# Tuning a minibinder against Peroxiredoxin-5

The target was the peroxide-reducing enzyme Peroxiredoxin-5: MTIKEGDSLPDVEIFDGEPGKKIKVTELFKGKKGILIAVPGAFTPGCSQKHLPSYVKKYDDITAKGVEVIACISVNDPFVMASWGKDQNVGDKIHMLADPEGKFTKAMGLELAANPVLGNARSKRYSAIVDDGVITKLNVEPDGTGTTCSLSDEILKSL

The starting design was a 79-residue minibinder: SRELRKLKRLLRALRAHMRGRRAKIRELRRLIREGEDGPYPEMTRAEKEEKLATMEREYRGLESAEAAIEREIRELEAQ

Co-folded model of the target and the binder:
């Protein structure tokens, strides 16, 4: 079952910013307007050069529209996600979420088809607006990996 | 201090994680060099090389994180 606009985010545990900090995704967005982006992998070119940086760059514009939390999730271990957040200078602006077992990604129904280069099932690239845990806008890249409709300029049009 | 102890614990965990990753990188390099499949029977040599490149980029990121934590520890110890 693939997630769609109007659905609640899956109530699945992930790591938030540190290997020892597990949270449920729904707690992060509880009572808040937020943005969740997903990438196929930390430290990969499209994710590092275009997708995540677009949200760092537009952080002030996004929060001016009432967004209280921005999170980036990937099927990576929490050490890699934390390191990538430092590499990208996200600071406290964006929560770097690790889904190492892919449970959240599978529950979203947005797994990238078998990817031999990455060596495990990964997430399709997407961006979502979330209101109190409910998805109100969902932009999934048509090919699962492109950097088009999921970039910050497109999500800003829906805020 | 409490911050210093937390950073030292994080550094130990990071280093243990890095050792595991380095071992996997060395094994994949060996598989490519010797033309063996190991746990990757469906991957071509070129695909194994791309996987290795991704693992190496991740590892360099972990090295940068290690250096940053070491610097922070030194700064706190100098206070």

The site on the target included a loop carrying F43 and T44, a largely helical stretch from N76 to D87, and a mostly nonpolar patch from P116 to G119. From the binder's first helix, L14, H17 and R21 addressed target D77 and F79. From its second helix, E50, R57, E58 and L62 spanned the surface from target V117 past F43 to V80, while M43 in the binder's connecting loop rested on target P116.

All structures and binding outcomes described here were computed, not measured. Each candidate was made from the running best, initially the starting design, and compared with it.

## The second helix and target V117

The first candidate, E50R, was evaluated for its effect on binding, and the predicted call was neutral. Glutamate and arginine both lay against target V117. Since reversing the charge made little difference, the contact probably relied on the carbon stem that both side chains have. The starting design remained the running best.

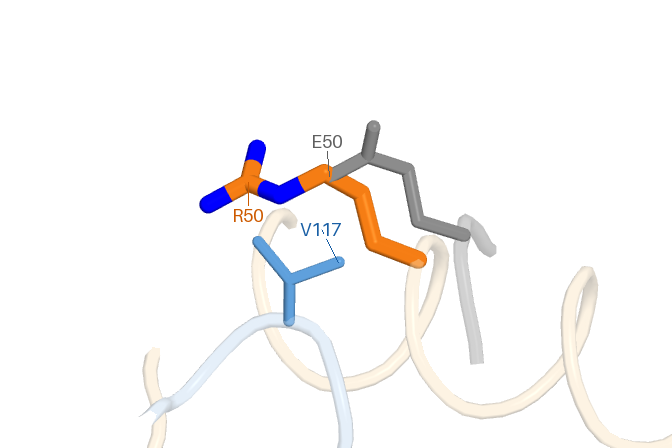
E50R beside target V117, with the old side chain in gray, the new one in orange and the target's residues in blue. Each close-up shows one of several predicted models, with close polar atoms joined by dashes; the description keeps to bonds found in a majority of the models.

The candidate combining K51L and S64R performed better than the running best in the predictions. Binder K51 had only grazed target V117, L118 and G119, whereas leucine settled against L118. Farther along the helix, S64 had lacked a lasting partner, and arginine formed a salt bridge with target D87. Either the nonpolar contact or the charge pair could have supplied the gain. Both mutations were carried forward.

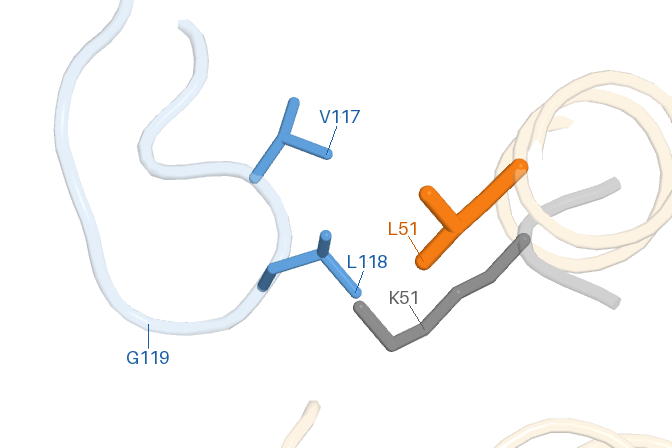
K51L with target V117, L118 and G119.

## The target surface from N76 to D87

Predicted binding by the candidate with H17M and L51M trailed that of the running best. Methionine at binder position 17 still lay against target D77 and F79 but lacked histidine's hydrogen bond to D77. At position 51, contact shifted from target L118 to V117. The missing hydrogen bond was a plausible cause, although this pair could not separate the effects.

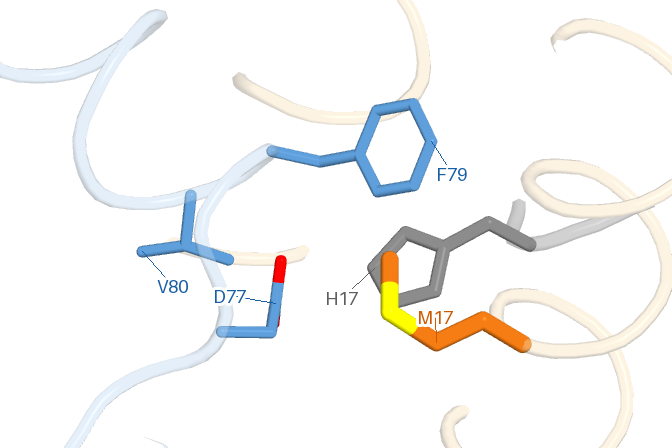
H17M with target D77, F79 and V80.

In the modelled complex, A65Y was a strongly affinity-enhancing mutation. The small alanine on the second helix had made no persistent contact, while tyrosine reached across target A82, S83 and K86. A broad ring can cover a helix surface and the carbon stem of a lysine, which likely explained much of the benefit.

Elsewhere, binder K6 gained a salt bridge with target E18 and binder A68 met target K86, while a backbone hydrogen bond between binder G61 and target S83 disappeared. A65Y joined the running best.

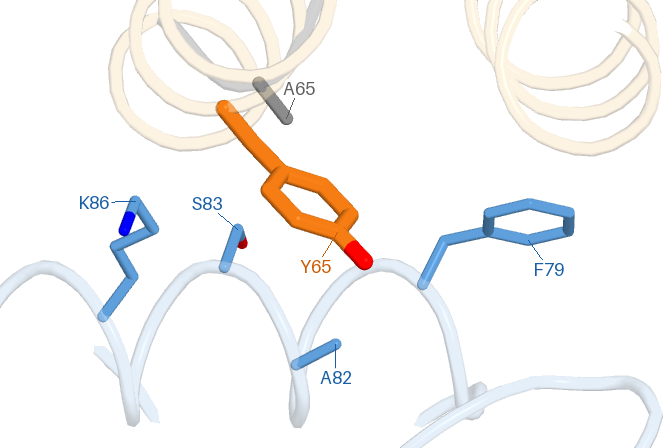
A65Y with target F79, A82, S83 and K86.

L62K was evaluated next, and the predicted call was strongly unfavorable. Leucine on the second helix had rested on target F79 and V80. Lysine kept those contacts and added a salt bridge with target D77, but binder R21 lost its own bridge to D77, and binder L51 came away from target L118 and G119. The new charge pair thus merely replaced an old one, probably at the cost of burying a charge against nonpolar residues.

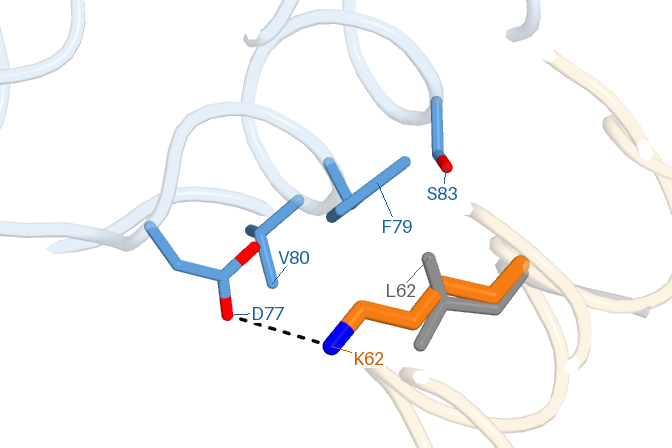
L62K with target D77, F79, V80 and S83.

The form carrying E50H and E58S was predicted to perform far worse than the running best. Histidine at position 50 preserved the contact with target V117. Binder E58 had lain against target F43 and V80 and hydrogen-bonded to N76, whereas the shorter serine reached only F43. Those losses pointed to E58S, though it was never tested alone.

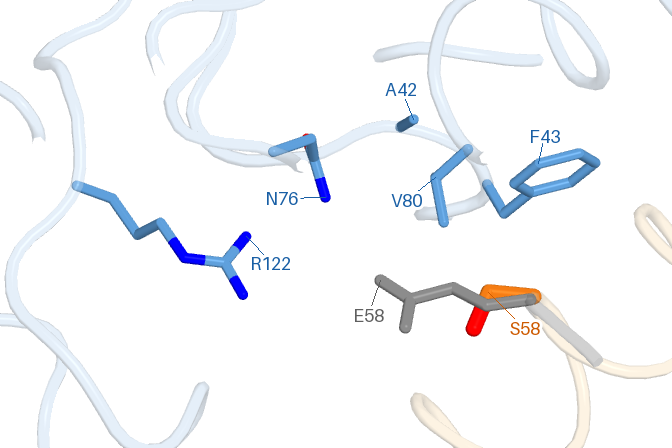
E58S with target A42, F43, N76, V80 and R122.

## The binder's first helix

Computed binding by the H17M variant fell behind that of the running best. Methionine kept only the contact with target F79, giving up both the packing and the hydrogen bond at D77. Binder E58 also lost its hydrogen bond to target N76. With the mutation now isolated, the likely lesson was that histidine served both an aromatic neighbor and an acidic one, which methionine could not do.

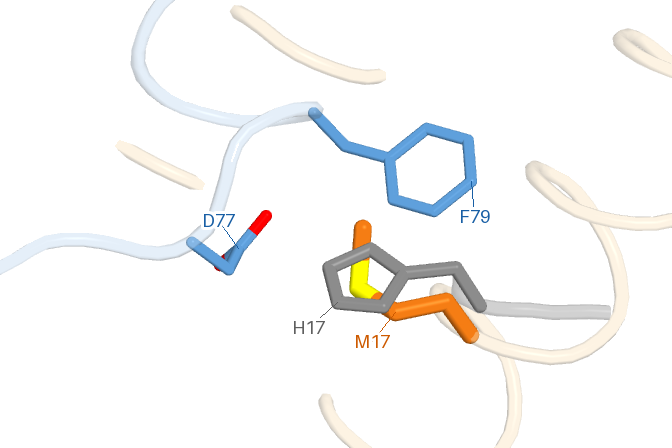
H17M with target D77 and F79.

K6R was an affinity-neutral mutation in the modelled complex. Arginine, near the start of the first helix, formed the same salt bridge with target E18 as lysine had. Either positive side chain seemed adequate, and K6 stayed.

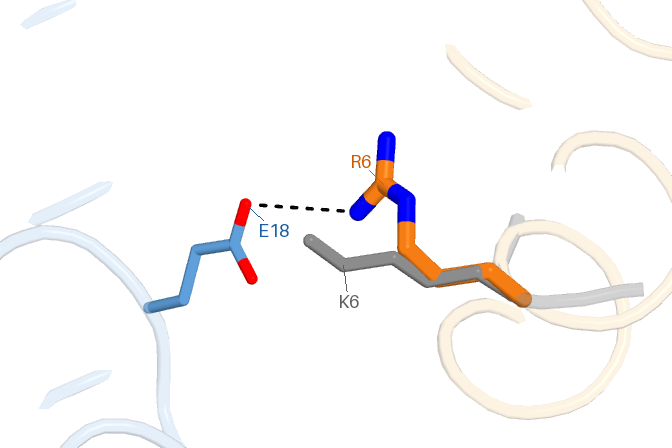
K6R with target E18.

## Around target F43 and the P116 to G119 patch

M43L and G61N were evaluated together, and the predicted call was strongly unfavorable. Binder M43 had leaned on target P116, and binder G61 had skimmed target F43, S83 and D87. The candidate could not be placed reliably on the target, so its new contacts were unknown. Asparagine may have crowded a space that suited glycine, but the loop mutation could also have contributed.

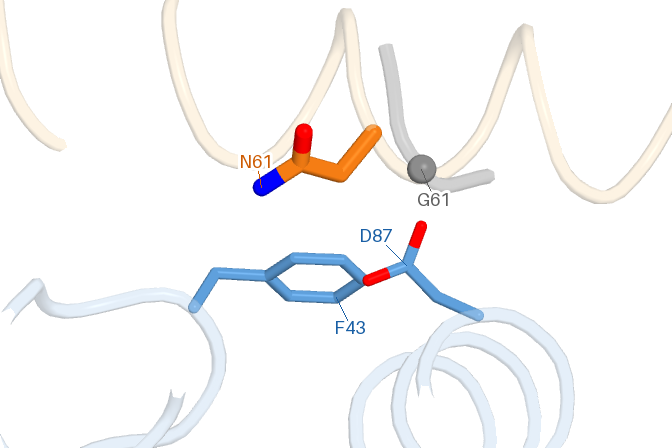
G61N with target F43 and D87.

The L51T form performed on a par with the running best in the predictions. Leucine had covered target V117, L118 and G119; threonine retained V117 and L118 and hydrogen-bonded to target N115. Binder Y40 gained contact with target P116 and V117, and binder M43 with V117, while binder E50 left V117 and binder E58 left target F43. These exchanges apparently balanced, and L51 was retained.

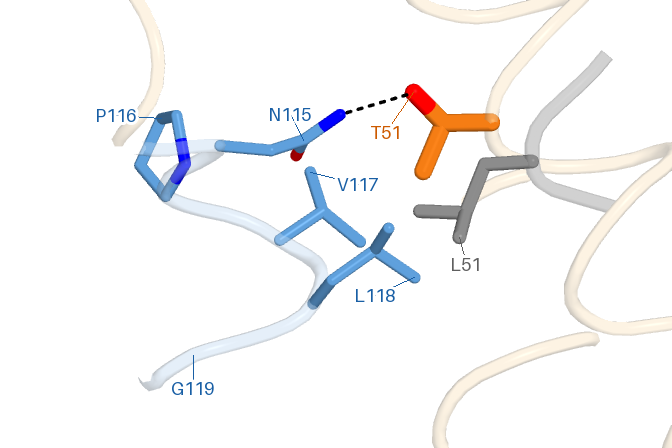
L51T with target N115, P116, V117, L118 and G119.

Predicted binding by the candidate with L51F and G61R trailed far behind that of the running best. The binder sat differently on the target. Its residue 51 had left the target's V117 to G119 patch for F79. Binder R61, replacing a glycine close to target F43, lay against and hydrogen-bonded to target N120, near the like charge of target R122. One or both bulky side chains probably did not fit the original arrangement.

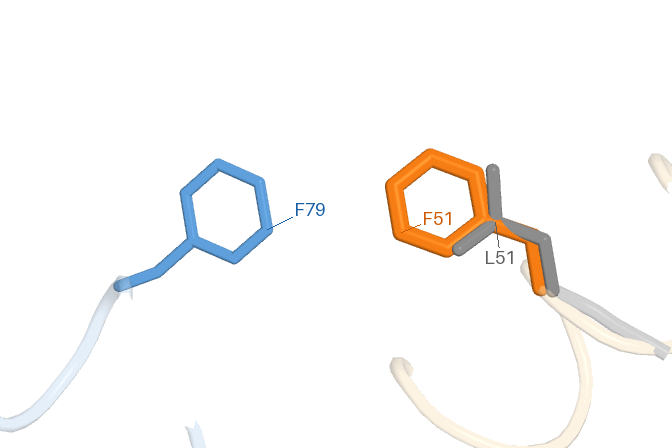
L51F with target F79, the old binder laid onto the new pose.

For the modelled complex, L51R was an affinity-neutral mutation and was not kept. Arginine held on to target V117 but not L118 or G119, and binder E58 lost its hydrogen bond to target N76. Such tolerance suggested that leucine was not essential here, and that S64R may have mattered more in the earlier pairing with K51L.

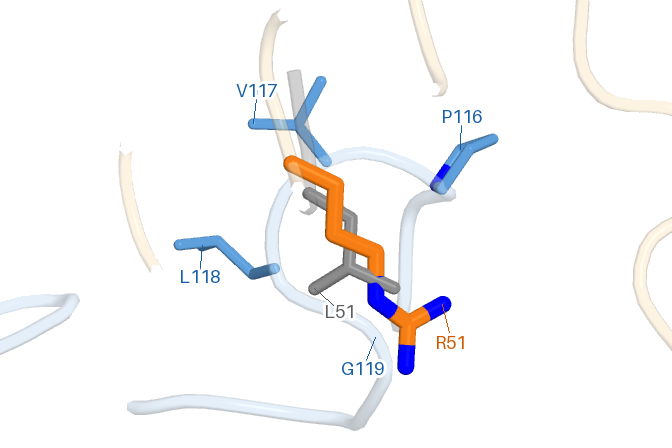
L51R with target P116, V117, L118 and G119.

When R57K was evaluated, the predicted call was neutral. Arginine on the second helix had rested on target F43 and hydrogen-bonded to its backbone. Lysine kept only the packing, so that hydrogen bond appeared dispensable. R57 remained in place.

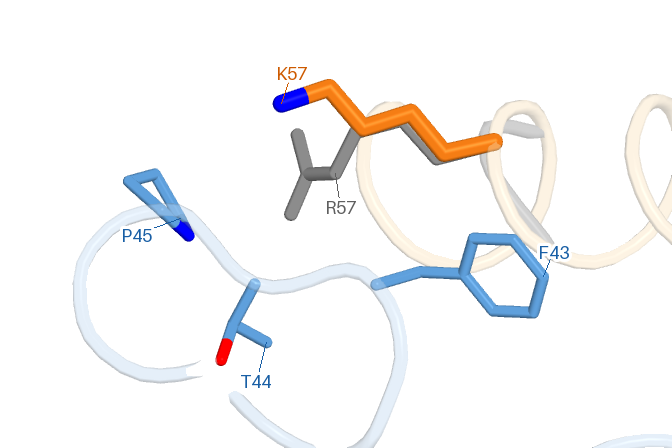
R57K with target F43, T44 and P45.

The form with L14P and R57P was predicted to perform far worse than the running best. Binder L14 had contacted target F79 and binder R57 had engaged target F43, but no dependable arrangement emerged for the mutant. Proline lacks the backbone hydrogen that a helix needs for its internal bonding, so placing one in each helix probably disturbed the binder's fold.

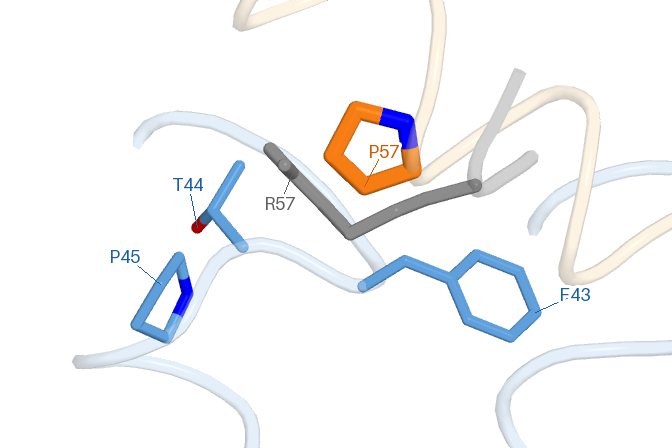
R57P with target F43, T44 and P45.

Computed binding by the T54L variant surpassed that of the running best. Threonine on the second helix had only brushed target V117 and L118, whereas leucine nestled against target F43, T44 and L118. The longer nonpolar side chain seemed to fill the space between the two patches. The gain came even though binder L51 lost contact with target L118 and binder E58 lost its hydrogen bond to target N76. T54L was carried forward.

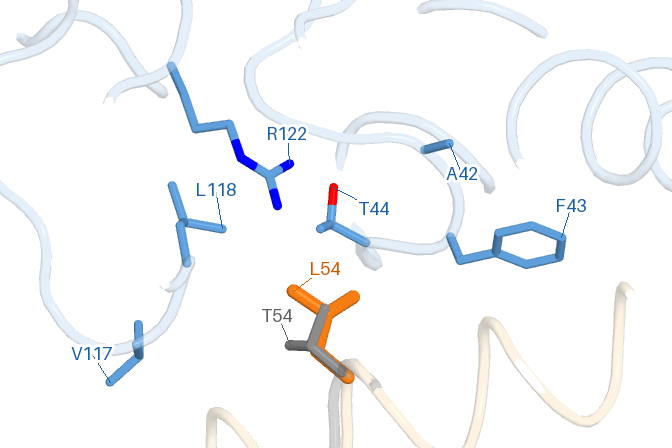
T54L with target F43, T44, V117 and L118 among its neighbors.

E50W was predicted to be an affinity-neutral mutation. Tryptophan lay on target V117 as glutamate had. Binder L51 moved from target V117 to L118, while binder L54 lost L118. The large ring seemed to rearrange nearby packing without improving it, and it was not kept.

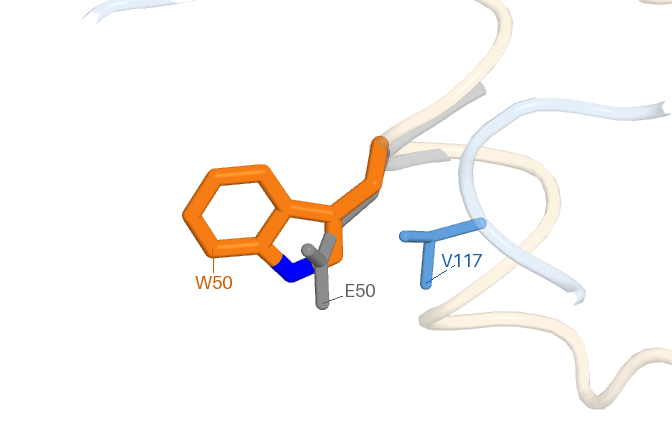
E50W with target V117.

E50I was also evaluated, and the computed call was neutral. Isoleucine made the same contact with target V117 as glutamate. Acidic, basic, aromatic and aliphatic residues had now fared alike at this position, suggesting a partly exposed spot at the rim of the interface. E50 stayed.

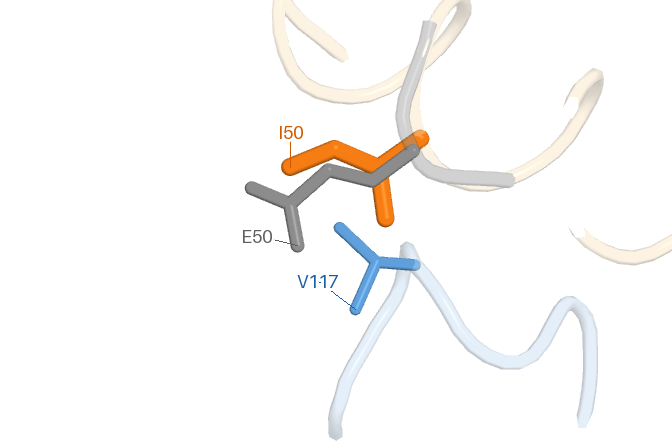
E50I with target V117.

## Both helices opposite target F79 and S83

In the predictions, the form with H17K and G61W performed far worse than the running best. Binder H17 had engaged target D77 and F79, and binder G61 had sat close to target F43, S83 and D87. No trustworthy placement was found, so new contacts could not explain the result. Crowding by tryptophan would fit the other candidates mutated at position 61, but each of those also carried a second mutation.

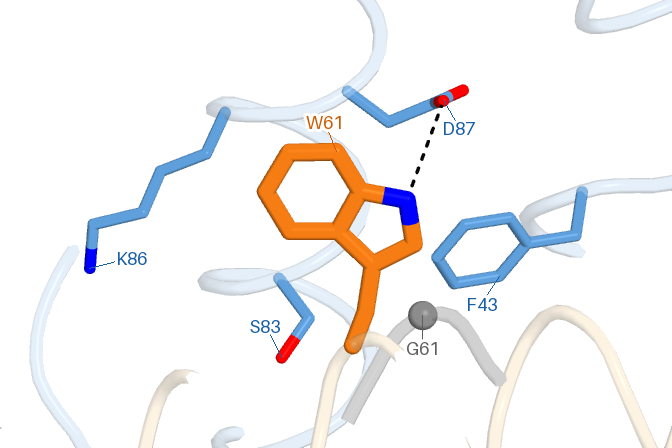
G61W with target F43, S83, K86 and D87.

Predicted binding by the candidate with H17N and Y65A fell short of the running best. Asparagine touched target F79 but lost histidine's hold on D77. Alanine scarcely reached target S83, where tyrosine had covered A82, S83 and K86. Earlier single mutations had supported both H17 and Y65, so both losses may have contributed.

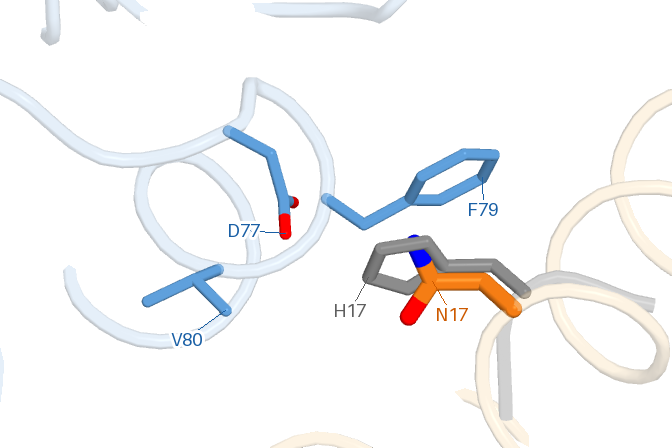
H17N with target D77, F79 and V80.

## The whole interface

The best design overall was the T54L candidate, which carried K51L, T54L, S64R and A65Y. It was predicted to bind far better than the start, and its interface was modelled with confidence.

Its sequence was: SRELRKLKRLLRALRAHMRGRRAKIRELRRLIREGEDGPYPEMTRAEKEELLALMEREYRGLERYEAAIEREIRELEAQ

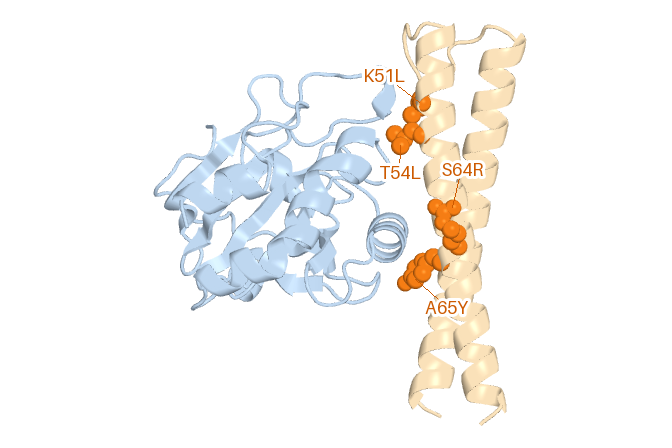
The final complex, with the target in pale blue, the binder in pale orange and the side chains that differ from the start as orange spheres.

Against this target, the predictions favored larger side chains where small ones had fallen short of a surface they could cover. The clearest cases were tyrosine at binder position 65, lying over target A82, S83 and K86, and leucine at position 54, between target F43, T44 and L118. They also favored keeping histidine at 17, which paired with target D77 while touching F79, and a nonpolar leucine at 62 against target F79 and V80.

With less certainty, because the evidence came from paired mutations, they favored arginine at binder position 64 opposite target D87, the reach of glutamate at 58, and glycine at 61. Binder positions 50 and 51 accepted varied chemistry, and positions 6 and 57 took either lysine or arginine.

The predictions argued against a lysine at binder position 62, even one that formed a salt bridge, and against giving up the hydrogen bond from position 17 to target D77. Added bulk at binder position 61 and prolines within the helices also appeared best avoided.